# Tuning a minibinder against an oyster H-type lectin domain

The binder covers a largely hydrophobic stretch of β-strands and the neighbouring loops, with charged residues around the rim. This surface belongs to an H-type lectin domain-containing protein from Ostreidae, and the sequence here may be just one domain of it.

Target: MRLLQLFLTMLVIALADSNRCQFGELLYKGYPFTPFPLKRTIVFETPFEEEPAFMYAIKMLDLNYAENTRAAVELKNLTNHEFTLEMKTIHDTQMYGLGVTWMACPSV

Starting binder, 93 residues: HKKKFVVTIKIEGGSPKLKKLLKKLAKELAKAAPNIAIAGPKIKGKNPEAMEEMVNFFLQIILEGVAEGEISKKNAKELIKIVKEALKEVKKS

Computed backbone of the complex, before any changes:
Amino acid sequence: MRLLQLFLTMLVIALADSNRCQFGELLYKGYPFTPFPLKRTIVFETPFEEEPAFMYAIKMLDLNYAENTRAAVELKNLTNHEFTLEMKTIHDTQMYGLGVTWMACPSV
Amino acid sequence: HKKKFVVTIKIEGGSPKLKKLLKKLAKELAKAAPNIAIAGPKIKGKNPEAMEEMVNFFLQIILEGVAEGEISKKNAKELIKIVKEALKEVKKS
């Protein structure tokens, strides 16, 4: 059992090296509630050798409109094995939902 | 009714020309698609393949935006011109 688990883990690591980049999506929906702010740490399935190149995109945004409607997504704590996104509103903005897609690629 | 958001667009690494192109691309995308925003890339090392994939990430977002009706075909054509310039710049380094 443990030996099979180690073999499968080593195989996943080898396959991740052949792909180079890792991808993911985060989706939070809570209408009519406002589940923000949220701070989420994502652990890479396979750690990178060094801090990776990183990008993210907001693809869905569900706000209660107002004159001062603002949302922010900030990258925090990017390392070779994890990153953190802080998803929040600014001032009195009500945010019901947020969709984020991200990509991390080897820097070397 | 318009939905608005503010994302601080940070682009770190790459040549000065590439940074300018990516900043322009992110700004023009935000104008063309108010519900879409891209932050990054954040690049410390020099890996041309990673830089190319990061530029292709912009392209994938633009194409998805067209398919979902978030970006007009006219606006997408202009955005793709900037993507092509960024790809040429990546391939120079």

The binder's second strand pairs with target residues F54 to I58, while its second helix lies across target M55, A57 and M103. Every structure and binding outcome here comes from prediction, with nothing measured.

Each mutant is made from the running best and compared with it. Residues belong to the binder unless marked as the target's.

## 1. K4Q/F5W/N35Y/I38K

Loop residue F5 rests on target L61 and strand residue I38 on target A57, while K4 and N35 only graze the surface.

The mutant ranks far worse than the start and has no reliable pose. A bulkier ring at 5 or a charge at 38 may disrupt hydrophobic packing, but the four changes cannot be separated.

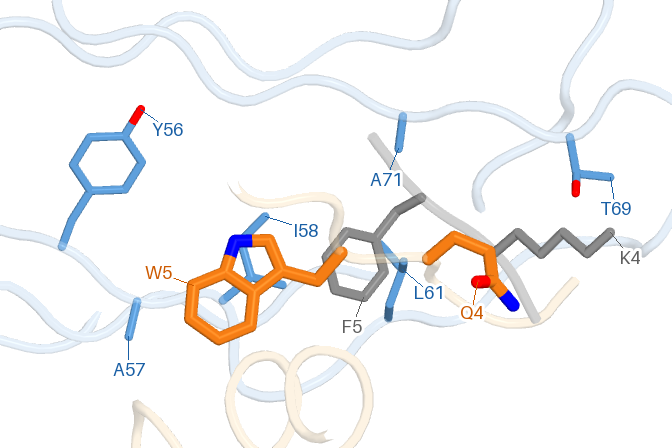
F5W and K4Q laid onto the earlier pose near target I58, L61 and T69, with old side chains gray, new ones orange and target residues blue. Only one of the repeated predictions is pictured each time, with dashes for its possible hydrogen bonds; the description keeps to bonds found in a majority of the models.

## 2. E53Q/M54A

On the second helix, E53 touches target C21, and M54 spreads over target A53 to M55 and M103 to C105.

This pair ranks better and becomes the running best. Q53 meets target C105, A54 just brushes target M55, and K4 gains a backbone hydrogen bond to target T69. Losing bulk or charge may let the binder settle more comfortably, despite the lost methionine packing.

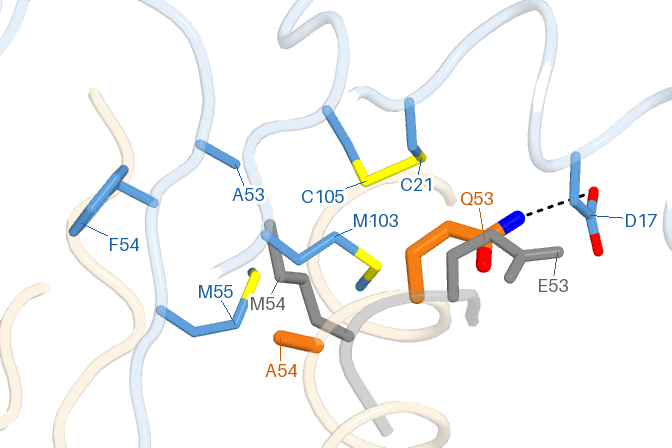
M54A and E53Q beside target C21, M55, M103 and C105.

## 3. V6L/E49L/A54I/I61L

Loop residue V6 makes a backbone hydrogen bond with target A71. On the second helix, E49 has no stable partner, A54 brushes target M55, and I61 sits on target A57.

Together these changes rank far worse. I54 reaches target M55 and M103 and L61 keeps the old contact, but the backbone bonds at 4 and 6 disappear. Extra bulk in the loop or helix may pull the N-terminal loop out of place.

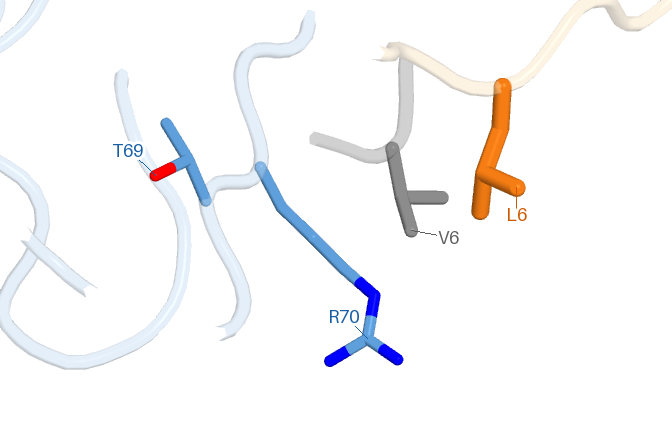
V6L near target T69 and R70.

## 4. A32V/A37F/P41I/K42Y

In the pairing strand, A37 bonds to and packs against target I58, and P41 skims target F54 and M55. K42 has a salt bridge to target E51, a backbone bond to target F54 and contact with target L75. A32, on the first helix, has no partner.

The result ranks better, and all four changes carry forward. Both backbone bonds survive, F37 adds target L61, and Y42 trades the salt bridge for target Y56. F5 also gains target A71 and A72, and G40 bonds to the backbone of target Y56. The new rings plausibly cover hydrophobic surface beside the paired strands, though neither is tested alone.

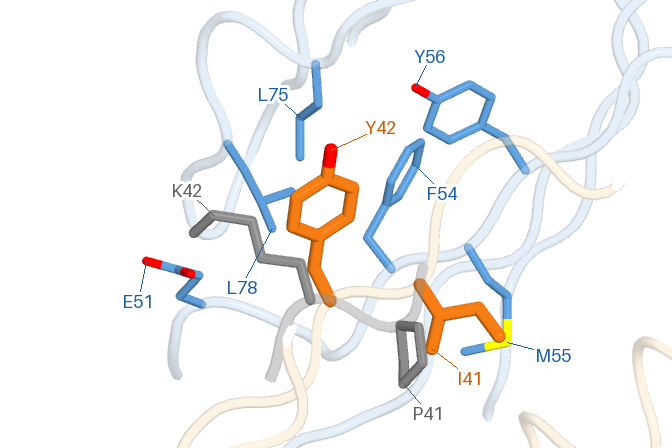
K42Y and P41I with target E51, F54, M55, Y56 and L75.

## 5. K4L/N35E/A50I/A54E

K4 bonds to the backbone of target T69, close to the like charge of target R70. N35 lightly touches target I58 to L61, helix residue A50 grazes target A53, and A54 rests on target M55.

This mutant ranks far worse. The pose shifts, I50 occupies the patch M54 once covered, and L4 and E35 lose contact. Crowding under the helix, or a carboxylate beside hydrophobic target M55, could be responsible.

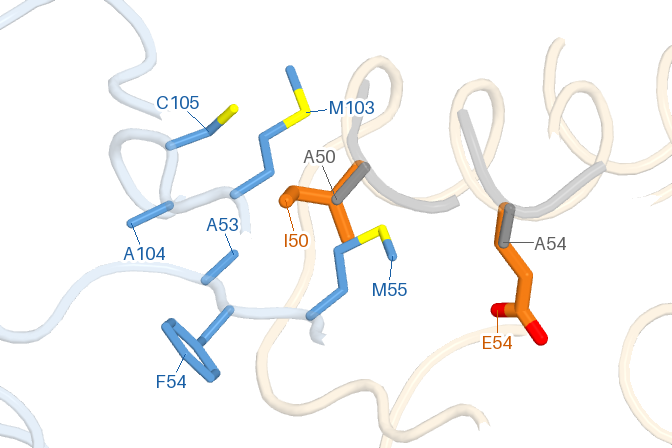
A50I and A54E near target A53, M55 and M103, with the old binder laid onto the new pose.

## 6. F5S/Q53F/A54S/L63V

F5 nestles among target I58, L61 and A71 to V73. Q53 touches target C21 and C105, A54 meets target M55, and helix residue L63 has no lasting contact.

The combination ranks far worse, and no dependable pose emerges. Removing the well-packed F5 ring is a likely cause, although the helix changes may contribute.

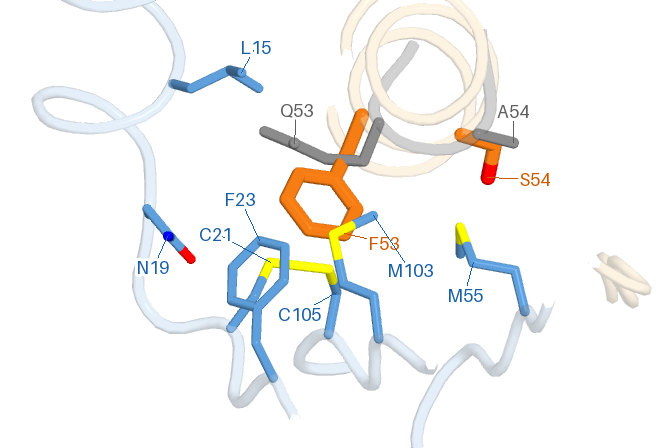
Q53F and A54S laid onto the earlier pose beside target C21, M55 and C105.

## 7. H1S/N35P/I38W/I41F

H1 lies against target E67, while N35, I38 and I41 only skim the target's pairing strand.

It ranks worse. W38 packs against target A57 and K59, and F41 against target A57. The pose moves so that Y42 pairs with target Y56 and K44 with target F54, while F5 loses packing. The larger rings may encourage a less favorable strand register.

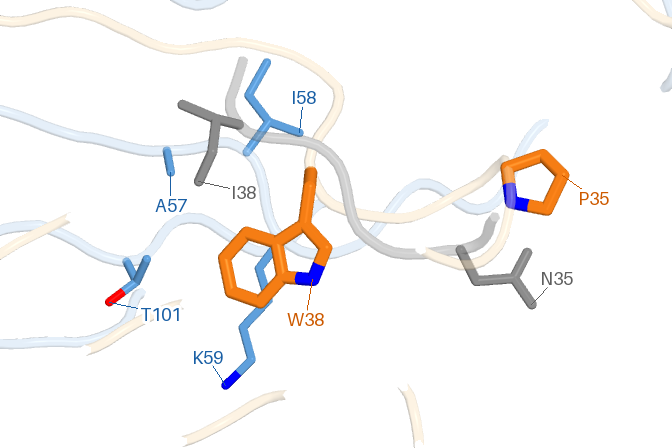
I38W and N35P near target A57, I58 and K59, with the old binder laid onto the new pose.

## 8. K84E

K84 sits on the third helix without a consistent target contact.

Reversing its charge ranks worse. E84 has no partner either; elsewhere H1 gains target Y65 and F5 loses target A72. These small differences do not clearly explain the result.

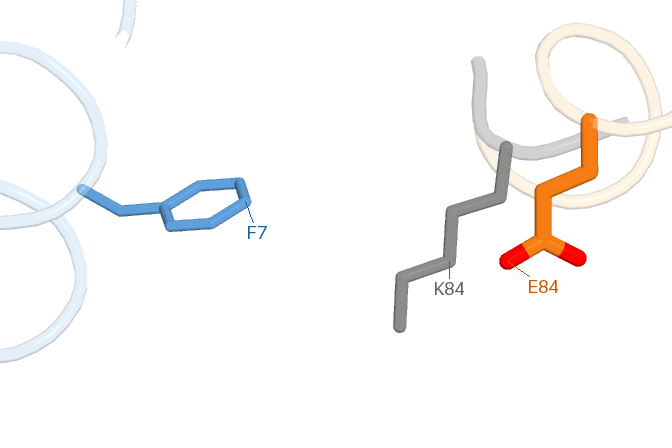
K84E with target F7.

## 9. A30S

A30 lies in the first helix, off the interface.

The serine version ranks worse. It also stays clear of the target, while F5 loses target A72. Serine's lower helix propensity might matter, but the contacts offer no direct explanation.

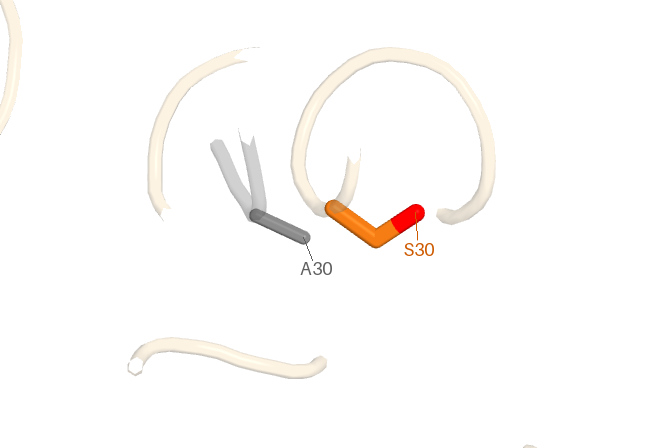
A30S, with no target residue close enough to draw.

## 10. K3N

In the N-terminal loop, K3 leans on target L63.

With asparagine, the design ranks worse. N3 only grazes target T69, suggesting that lysine's long aliphatic stem supplies packing that a short amide cannot.

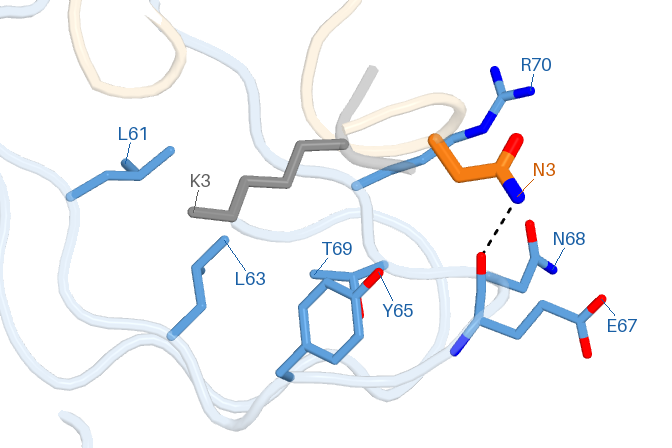
K3N near target L63, Y65 and T69.

## 11. K3R/I36V/F37Y/I38A

K3 contacts target L63, and F37 covers target I58 and L61. I36 and I38 touch the target strand only lightly.

This set ranks worse. Y37 adds target M60 and A38 bonds to the backbone of target I58, but R3 has no stable contact and F5 loses target I58, A71 and A72. Losses in the loop seem to outweigh gains along the strand.

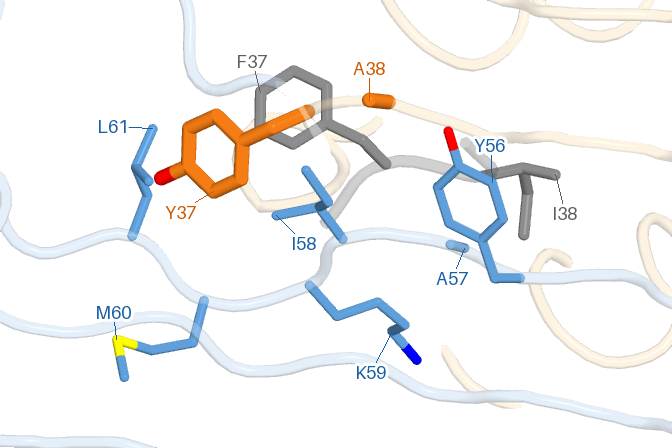
F37Y and I38A against target I58, M60 and L61.

## 12. I36P

I36, in the loop before the pairing strand, brushes target I58 and K59.

The ranking is essentially unchanged, so the running best stays. P36 meets target L61 and I38 gains a backbone bond to target I58, while F5 loses much of its packing. The effects may roughly cancel.

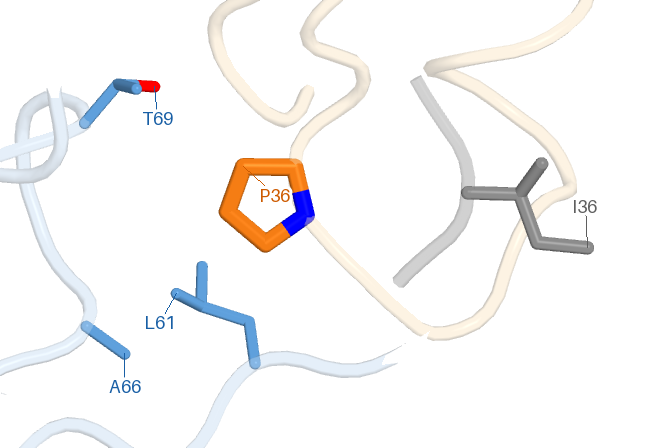
I36P near target L61, A66 and T69, with the old binder laid onto the new pose.

## 13. N56S

N56 is on the second helix and has no regular target partner.

Shortening it ranks worse. S56 makes only glancing contact with target L15, which leaves the outcome unexplained.

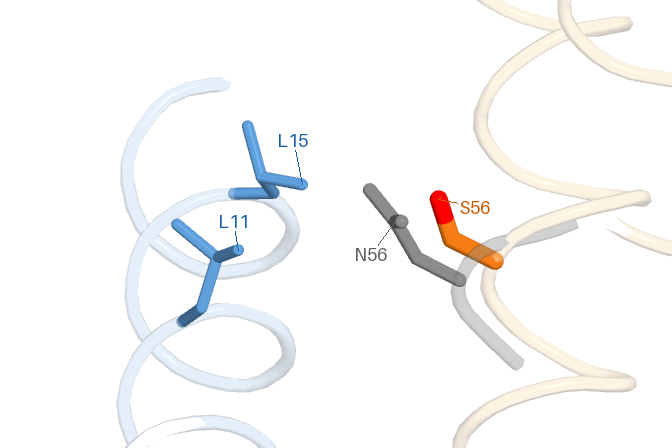
N56S near target L11 and L15.

## 14. F5Y/I41M

F5 fills the hydrophobic site between target I58, L61 and A71 to V73, and I41 skims target F54 and M55.

The pair ranks far worse. M41 packs against target M55, but Y5 keeps only a slight touch on target A71. The site probably accommodates a hydroxyl poorly, though I41M cannot be excluded as a cause.

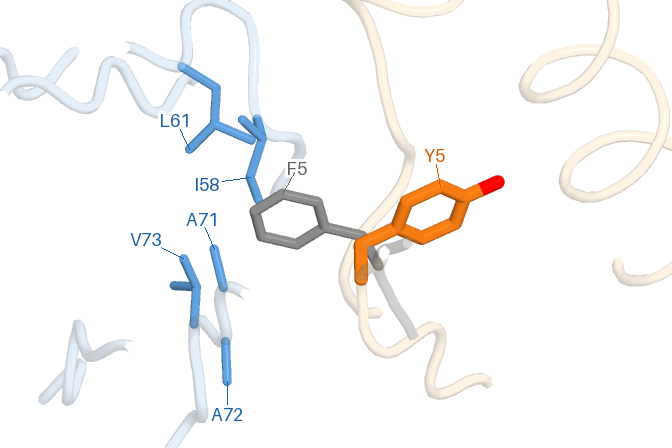
F5Y among target I58, L61, A71, A72 and V73.

## 15. E49K/I61A

Both positions are on the second helix, where E49 has no partner and I61 rests on target A57.

This mutant ranks far worse. K49 reaches target N19, but A61 loses contact and F37 no longer packs against target I58 and L61. Isoleucine may be a hydrophobic support for the nearby strand, although the charge reversal could also matter.

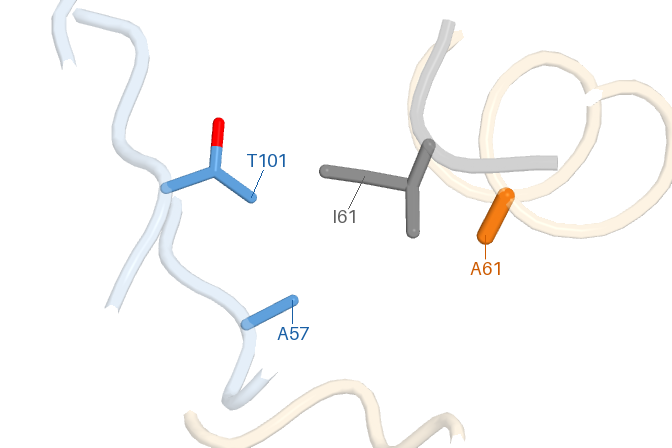
I61A beside target A57 and T101.

## 16. V6P

In the running best, loop residue V6 has no persistent target contact.

Proline ranks better and is kept. P6 packs against target A72, K3 adds target T69, and I61 moves from target A57 to target T101. Besides adding contact, the ring may stiffen the loop that presents F5.

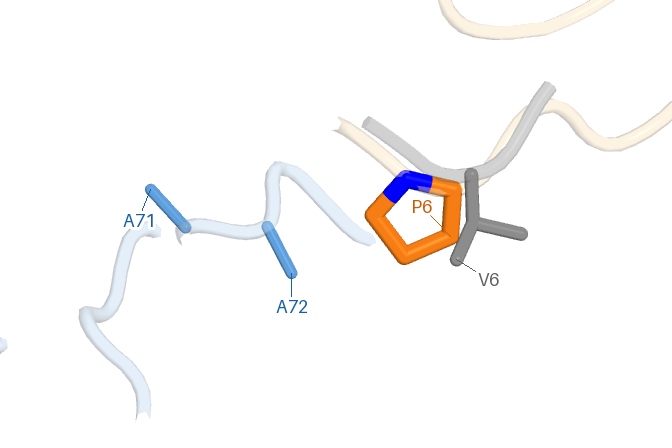
V6P beside target A71 and A72.

## The resulting design and what the target wants

The overall best is mutant 16, carrying V6P/A32V/A37F/P41I/K42Y/E53Q/M54A. It ranks far better than the start, with a confidently predicted interface.

Final binder: HKKKFPVTIKIEGGSPKLKKLLKKLAKELAKVAPNIFIAGIYIKGKNPEAMEQAVNFFLQIILEGVAEGEISKKNAKELIKIVKEALKEVKKS

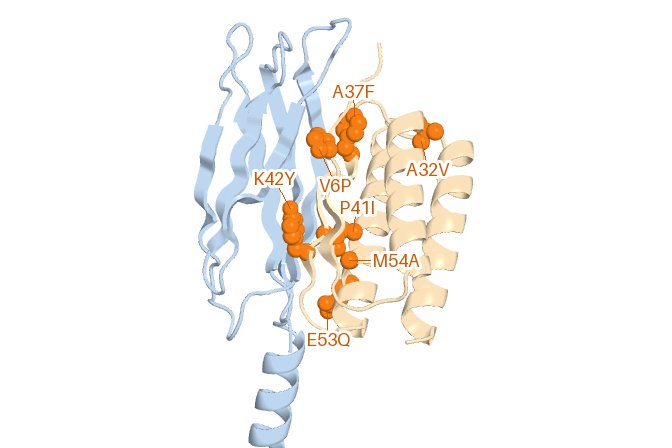
The whole final complex, with the target pale blue, the binder pale orange and side chains that differ from the start as orange spheres.

The predictions favor a binder strand that pairs with target F54, Y56 and I58, flanked by aromatic side chains at 37 and 42. They also favor a well-seated N-terminal loop, with lysine at 3 against target L63, phenylalanine at 5 against target I58, L61 and A71, and proline at 6 against target A72. Of these preferences, only those at 3 and 6 rest on single changes.

On the second helix, the favored combination is neutral Q53, small nonpolar A54 and hydrophobic I61. F57 over target M55 and M103, and the salt bridges from K44 to target E51 and E64 to target K59, appear in both starting and final models but are never varied.

The predictions argue against replacing F5, adding bulk or polarity around A54, and trimming I61, though each is seen only alongside other changes. Positions off the interface are not automatically free to change, and new contacts tend not to help when they shift the strand register or unseat the N-terminal loop.